# Fitting a minibinder to a bacterial plasmid maintenance system killer protein

The surface this binder covers is mostly helical, with hydrophobic side chains set among lysines, and strands and loops alongside. It belongs to the target, a bacterial plasmid maintenance system killer protein. The 94-residue minibinder meets it mainly through its second and third helices.

Target sequence: MRKMKFELLFTDHAKEQMRELMHQKAKKSVFKAVAKVLGLMETDLRHPSLNTHKYSEIEGPNGEDVFESYAQNRTPGAYRIFWHYGPDKGKITIIEICHHP

Starting binder: DEDEEFFDEEFEEFFEEFKFELDEMAEEFREEFEEAKRQGDGPLFDVFMRLSRKIADRMMEYLAEKGKADNEKIRERAIFALYDVLFEVLEEFL

Here is the predicted structure of the unmutated complex.
């Protein structure tokens, strides 16, 4: 049995972004899409559909490397999720969630 | 594409078997959802994520018991199907 499990932590900013999506009727499908990708990240971080890449333009608060993952979908644009490993082993911190223009 | 459609029926039977456990676990969380709704600071997302993590862990164990844990298409489909049901649970409290 192979475990690719991480615990998700959220910055205050990322948590507020998810709360806004959750409460807006017009954003319900967006919330569902992002939540599904977060679920996949938590259980299978290396899944190919995440298309994870290092994102060199920003760093985490302690100089951590930042990565960009996103879900494939059939609509224009994709949701991008920015995250870094840590701060503790077995955890990743979600920094920001945005819709790709 | 036709091969993926052929496997859809097998997956539906597999997931329906698991869904009984999902429904029981979600019912155990009902009190926490009700309390989160009453708190007024919006902890519903936190409860939703905690339930989702517990049920996803159980789903991964179930896939391993069935010899399916190494199949990435099945893992992805299982997580997405799981979240479709979890959204219905969450919507009761929104």
């Amino acid at each position: 049995m192979r475990k690719m499990k991480f615990e998700l932590l959220f910055t205050d900013h990322a948590k507020e972004q998810m709360r806004e999506l959750m409460h807006q009727k017009a954003k319900k499908s967006v919330f569902k899409a992002v939540a599904k990708v977060l679920g996949l990240m938590e259980t299978d971080l290396r899944h190919p559909s995440l298309n994870t890449h290092k994102y060199s333009e920003i760093e985490g608060p302690n100089g951590e490397d930042v990565f960009e993952s996103y879900a494939q979908n059939r609509t224009p644009g994709a949701y991008r999720i920015f995250w870094h490993y840590g701060p503790d082993k077995g955890k990743i911190t979600i920094i920001e969630i945005c819709h790709h223009p | 594409d036709e091969d993926e459609e052929f496997f859809d029926e097998e997956f539906e039977e597999f997931f329906e078997e698991f869904k009984f456990e999902l429904d029981e676990m979600a019912e155990e969380f009902r009190e926490e959802f009700e309390e989160a709704k009453r708190q007024g600071d919006g902890p519903l997302f936190d409860v939703f994520m905690r339930l989702s993590r517990k049920i996803a862990d159980r789903m991964m164990e179930y896939l391993a018991e069935k010899g399916k844990a190494d199949n990435e298409k099945i893992r992805e489909r299982a997580i997405f199907a799981l979240y479709d049901v979890l959204f219905e649970v969450l919507e009761e409290f929104l």

Every structure and outcome here is computed rather than measured. Each candidate makes one mutation in the parent sequence, meaning the best design so far.

## 1. M49F

Binder Met49, in helix 2, only grazes target Leu8 and Phe10. If the binder carried M49F, would its predicted binding get stronger?

No, it is predicted to weaken greatly, so the parent sequence stands. Phe49 reaches target Leu38, and binder Asp41 gains contact with target His23. However, binder Phe45 leaves target Phe31, and binder Arg53 loses its hydrogen bond to the target backbone. The rigid ring probably shifts its neighbours.

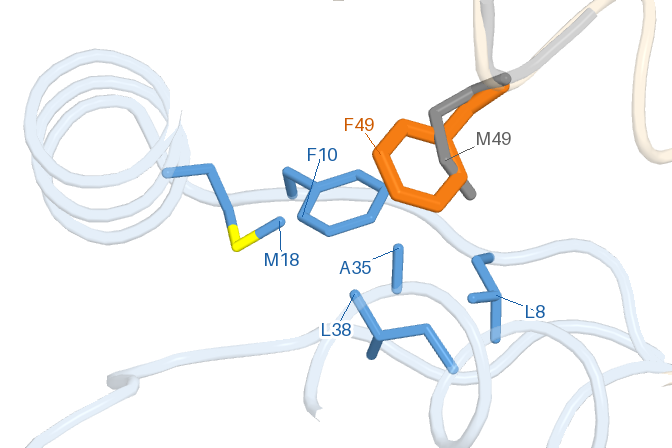
M49F, with the old side chain gray, the new one orange, and target residues including Leu8, Phe10 and Leu38 blue. Here and below, any dashes link polar atoms that lie close in one sampled model; some don't hold up in repeat predictions, and the text doesn't count them.

## 2. M60D

Binder Met60, in helix 2, rests against target Thr43. In what direction, if any, would M60D move predicted binding?

Sharply downward, and the mutation is dropped. Asp60 cannot be placed reliably, so its contacts are unknown. A short, charged side chain is plausibly a poor substitute for methionine's long, nonpolar one.

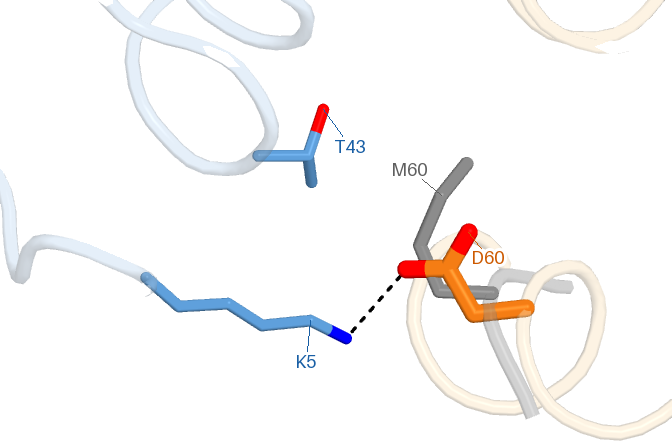
M60D beside target Lys5 and Thr43.

## 3. L94R

Leu94, in the binder's terminal loop, touches target Met22. Does the L94R variant gain or lose predicted affinity?

It loses a great deal and is set aside. Arg94 hydrogen-bonds to the Met22 backbone instead of packing against the residue. Binder Asp41 gains a hydrogen bond to target His23, while binder Arg53 loses contacts with target Phe6 and Glu7. The new polar bonds apparently cannot cover the losses.

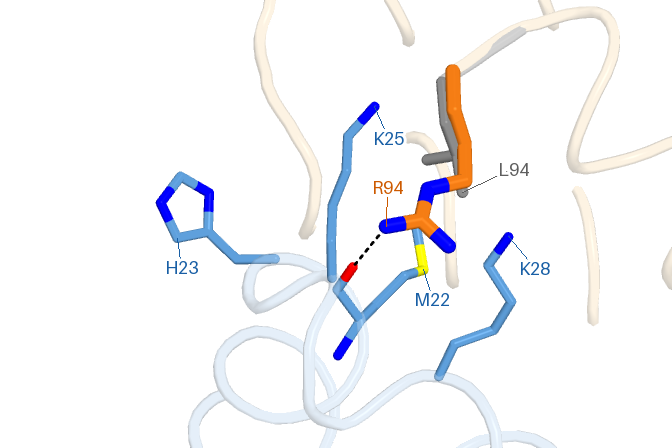
L94R with target Met22, His23, Lys25 and Lys28.

## 4. E76F

Binder Glu76, in helix 3, lies against target His47 and hydrogen-bonds to target Ser49. With E76F, would modelled binding get stronger?

No, it would be much weaker in the model, and the mutation is not kept. Phe76 touches target Leu40 and His47 but cannot make the Ser49 bond, and binder Glu72 loses its hold on target His47 and Pro48. A bulky ring seems to disturb the fit along this target loop.

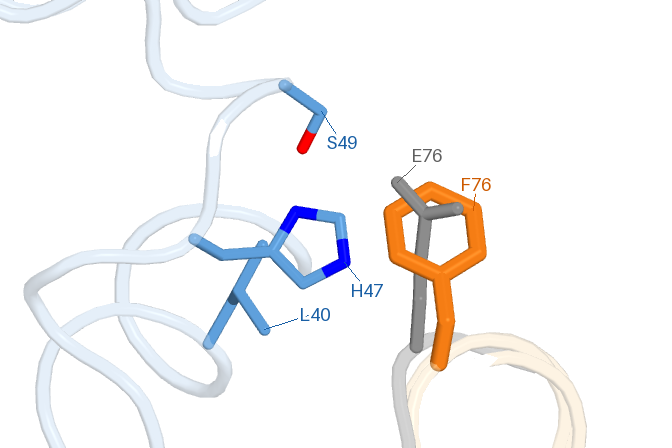
E76F with target Leu40, His47 and Ser49.

## 5. D84Y

Binder Asp84, in helix 3, forms a salt bridge with target Lys36. Which way, if any, would D84Y move predicted binding?

Steeply downward, leaving the parent sequence unchanged. The tyrosine's placement is uncertain, but removing a negative charge beside this lysine-rich target helix is a likely cost.

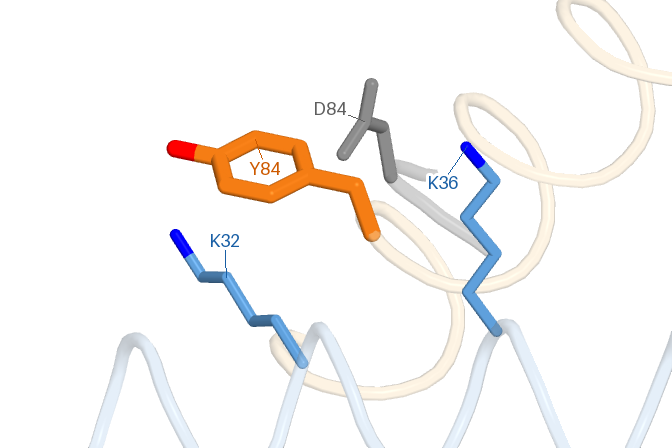
D84Y near target Lys32 and Lys36.

## 6. F87Y

Binder Phe87, in helix 3, sits against target Phe31, Lys32, Ala35 and Lys36. Does the F87Y variant gain or lose computed affinity?

It gains, and this candidate becomes the parent sequence. Tyr87 keeps target Phe31 and Lys32 and trades Ala35 and Lys36 for Lys28, against which binder Glu91 no longer packs. Binder Asp41 and Glu72 settle against target His23 and His47, respectively. Tyrosine may suit this spot because it preserves aromatic packing while offering a hydroxyl to polar surroundings.

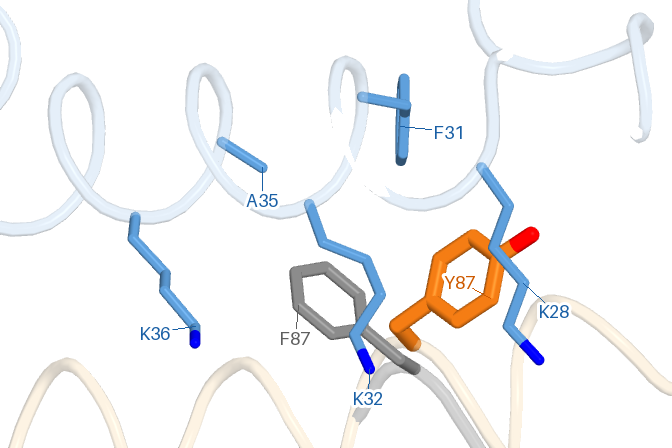
F87Y with target Lys28, Phe31, Lys32, Ala35 and Lys36.

## 7. R75E

Binder Arg75, in helix 3, makes a salt bridge with target Asp44. If the binder carried R75E, would predicted binding get stronger?

Yes, it is predicted to strengthen, and R75E joins F87Y in the parent sequence. Glu75 pairs with target Lys3, which also gains a hydrogen bond from the backbone of binder Ala69. Glu75 touches Asp44 too, bringing like charges together, but engaging Lys3 seems to outweigh that repulsion.

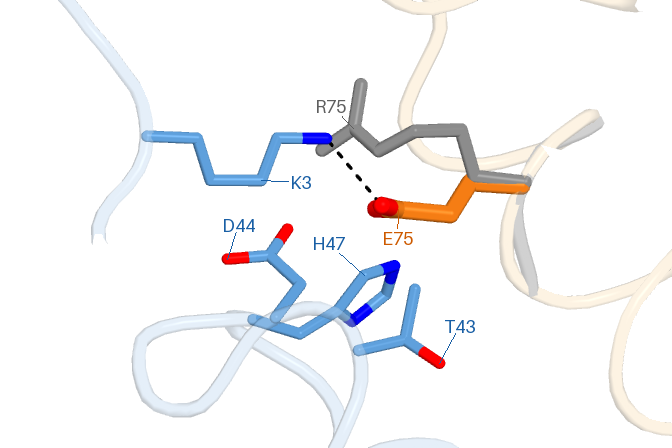
R75E with target Lys3, Thr43, Asp44 and His47.

## 8. E72H

Binder Glu72, in helix 3, touches target His47 and Pro48 and makes a backbone hydrogen bond to His47. In what direction, if any, would E72H move modelled binding?

It stays about level, and the parent sequence keeps glutamate. His72 makes the same contacts, which suggests that they depend more on backbone position than on side-chain charge.

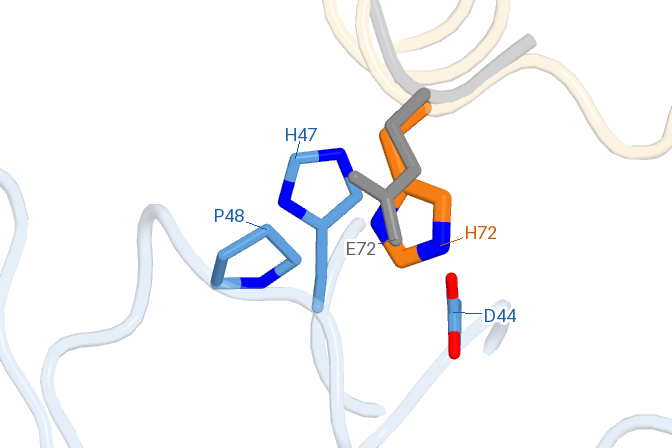
E72H beside target Asp44, His47 and Pro48.

## 9. E61D

Binder Glu61, in helix 2, has no lasting contact with the target. Does the E61D variant gain or lose predicted affinity?

Neither; it is about the same, and the mutation is not carried forward. Asp61 does form a salt bridge with target Arg2. Such a pair near the end of a chain may be too mobile or exposed to add much.

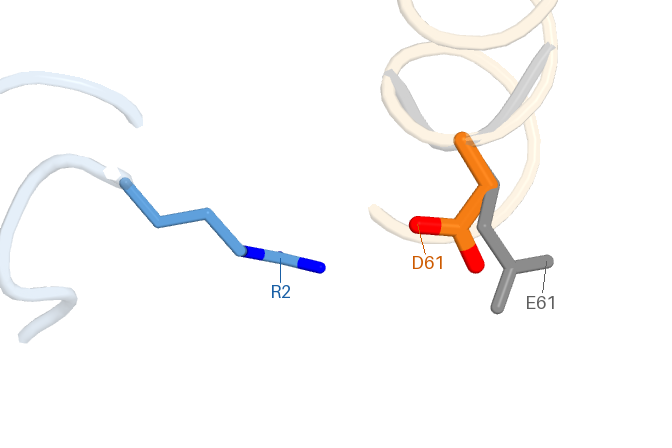
E61D with target Arg2.

## 10. R53S

Binder Arg53, in helix 2, hydrogen-bonds to the backbone of target Phe6, touches target Glu7 and forms a salt bridge with target Glu42. It also lies near the like charge of target Lys5. Would R53S make computed binding stronger?

No, the prediction stays about the same, and arginine remains. Ser53 hydrogen-bonds to Lys5 and Glu42. These bonds, together with relief from repulsion, may balance what arginine supplies.

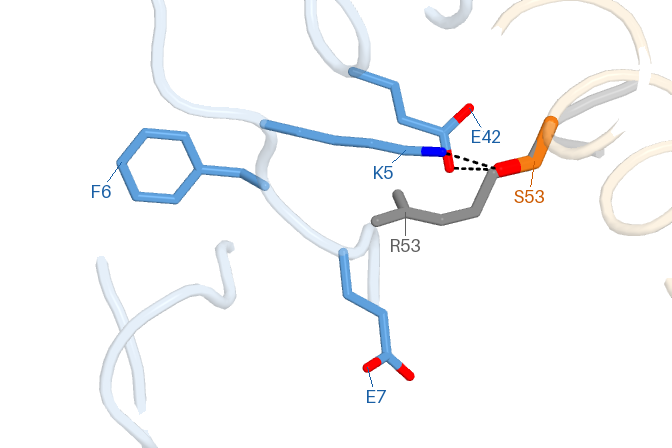
R53S with target Lys5, Phe6, Glu7 and Glu42.

## 11. I79F

Binder Ile79, in helix 3, nestles against target Gly39, Leu40 and Thr43. Which way, if any, would I79F move predicted binding?

Far downward, so isoleucine stays. Phe79 keeps those partners and adds target Lys36, while binder Asp41 reaches target Arg19. Yet binder Met60, Glu72 and Glu75 lose contacts with target Thr43, His47 and Asp44, respectively. Glycine lets helices approach closely, and the larger ring probably wedges them apart.

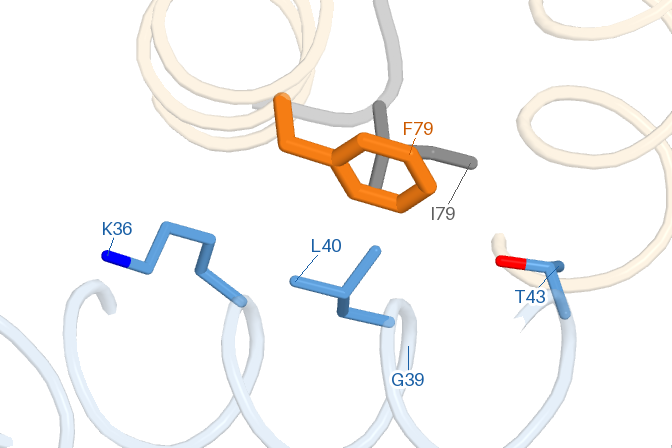
I79F against target Lys36, Gly39, Leu40 and Thr43.

## 12. F45L

Binder Phe45, in helix 2, covers target Phe10, Met18, Met22 and Phe31. Does the F45L variant gain or lose modelled affinity?

Neither to any clear degree, and the parent sequence holds. Leu45 gives up Phe10 but keeps the rest. This patch appears to accept a sizeable hydrophobic side chain without requiring a ring.

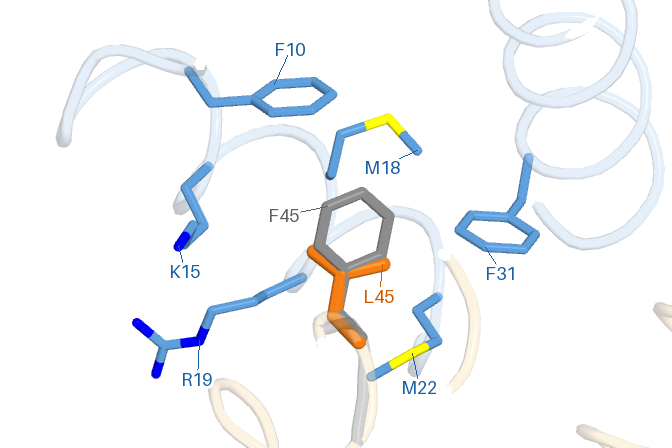
F45L with target residues including Phe10, Met18, Met22 and Phe31.

## 13. L44A

Binder Leu44, in helix 2, leans on target Met22. If the binder carried L44A, would predicted binding get stronger?

No, it is expected to weaken greatly, and the mutation is discarded. The model gives no dependable placement for Ala44. Its methyl group may simply be too short to cover Met22.

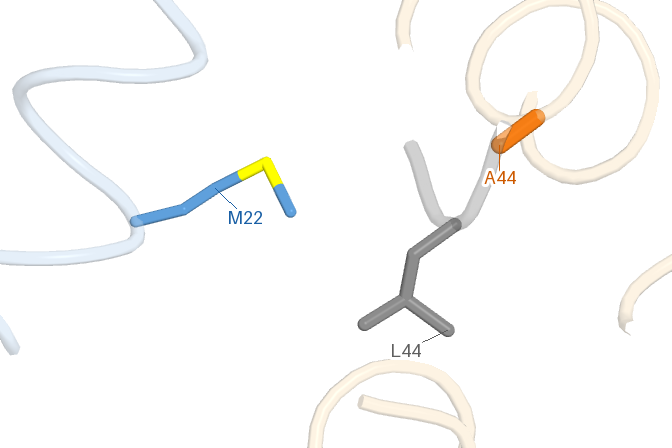
L44A beside target Met22.

## 14. E76K

Binder Glu76 still touches target His47 and hydrogen-bonds to target Ser49. In what direction, if any, would E76K move computed binding?

It stays roughly put, and glutamate is retained. Lys76 rests against both residues without the hydrogen bond. Neither that bond nor the negative charge seems essential, which points to the ring's shape or hydrophobicity as the trouble with E76F.

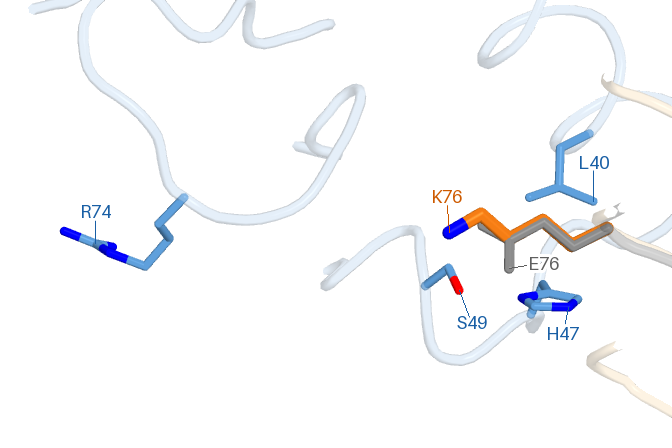
E76K with target Leu40, His47, Ser49 and Arg74.

## 15. E75D

Binder Glu75 pairs with target Lys3 and lies against the like-charged target Asp44. Does the E75D variant gain or lose predicted affinity?

It loses heavily and is not kept. Asp75 holds no consistent target contact. Binder Met60 leaves target Thr43 and binder Glu72 leaves target His47, although binder Glu76 gains a hydrogen bond to that histidine. Aspartate has the same charge but is one carbon shorter, so reach probably matters.

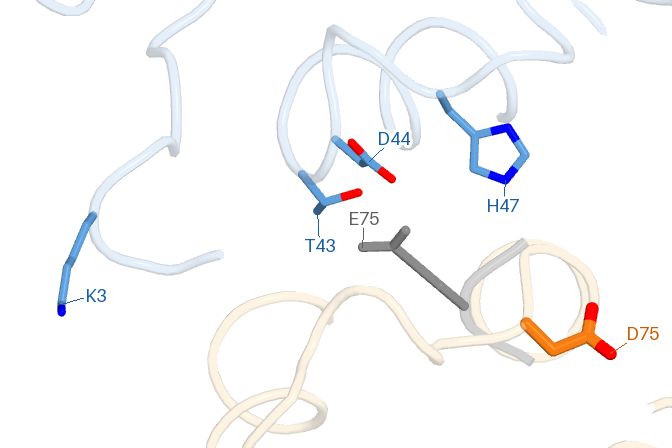
E75D with target Lys3, Thr43, Asp44 and His47.

## 16. E88D

Binder Glu88, in helix 3, makes no persistent contact with the target. Would E88D make modelled binding stronger?

No, the prediction is about the same, and the parent sequence stands. Asp88 also stays clear of the target, which likely explains why shortening this glutamate matters so little.

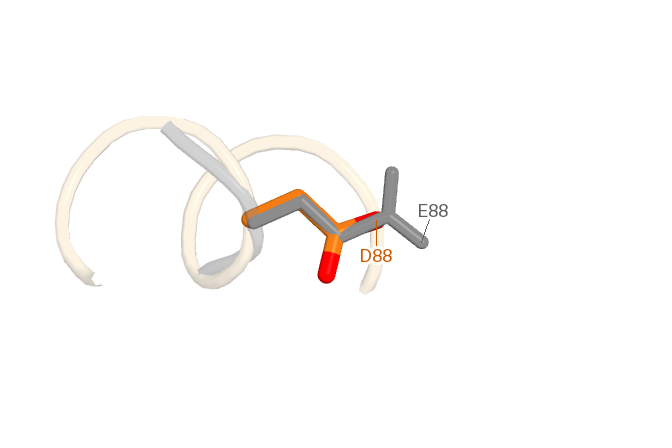
E88D, with no target residue close enough to be drawn.

## What does this target want from a binder?

The best design overall is F87Y+R75E, from candidate 7. Its interface is confidently modelled, and its predicted binding is far better than that of the starting binder.

Final sequence: DEDEEFFDEEFEEFFEEFKFELDEMAEEFREEFEEAKRQGDGPLFDVFMRLSRKIADRMMEYLAEKGKADNEKIEERAIFALYDVLYEVLEEFL

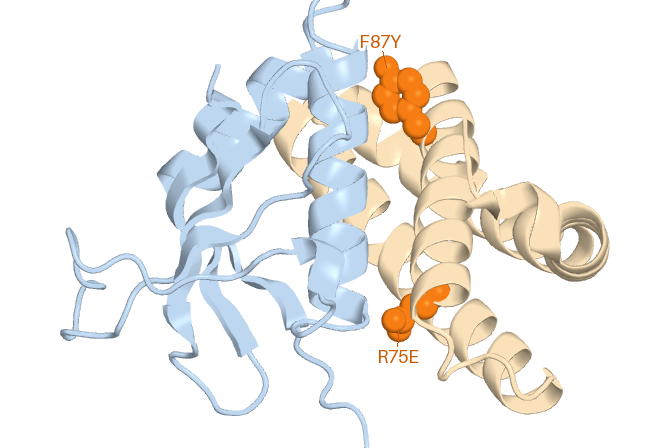
The whole final complex, with the target pale blue, the binder pale orange and the F87Y+R75E side chains as orange spheres.

The predictions favor substantial hydrophobic side chains over target Met22 and Phe31, supplied by binder Leu44, Phe45, Phe48, Leu90 and Leu94. Leucine also serves at binder position 45, and tyrosine is preferred to phenylalanine at 87, where the patch meets lysines. Around target Gly39 and Thr43, they favor the close fit of binder Ile79 and the nonpolar reach of Met60.

They also favor acidic side chains that reach target lysines, notably binder Asp84 for Lys36 and Glu75 for Lys3. Binder Asp46, Asp57 and Glu91 make similar pairs but are untested. Binder positions 53, 61, 72, 76 and 88 tolerate the polar replacements tried.

The predictions argue against phenylalanine at binder positions 49, 76 and 79, shortening 44 or 75, placing a charge at 60 or 94, and removing the acid at 84. A new local contact often comes with losses elsewhere, so each mutation is best judged across the whole interface.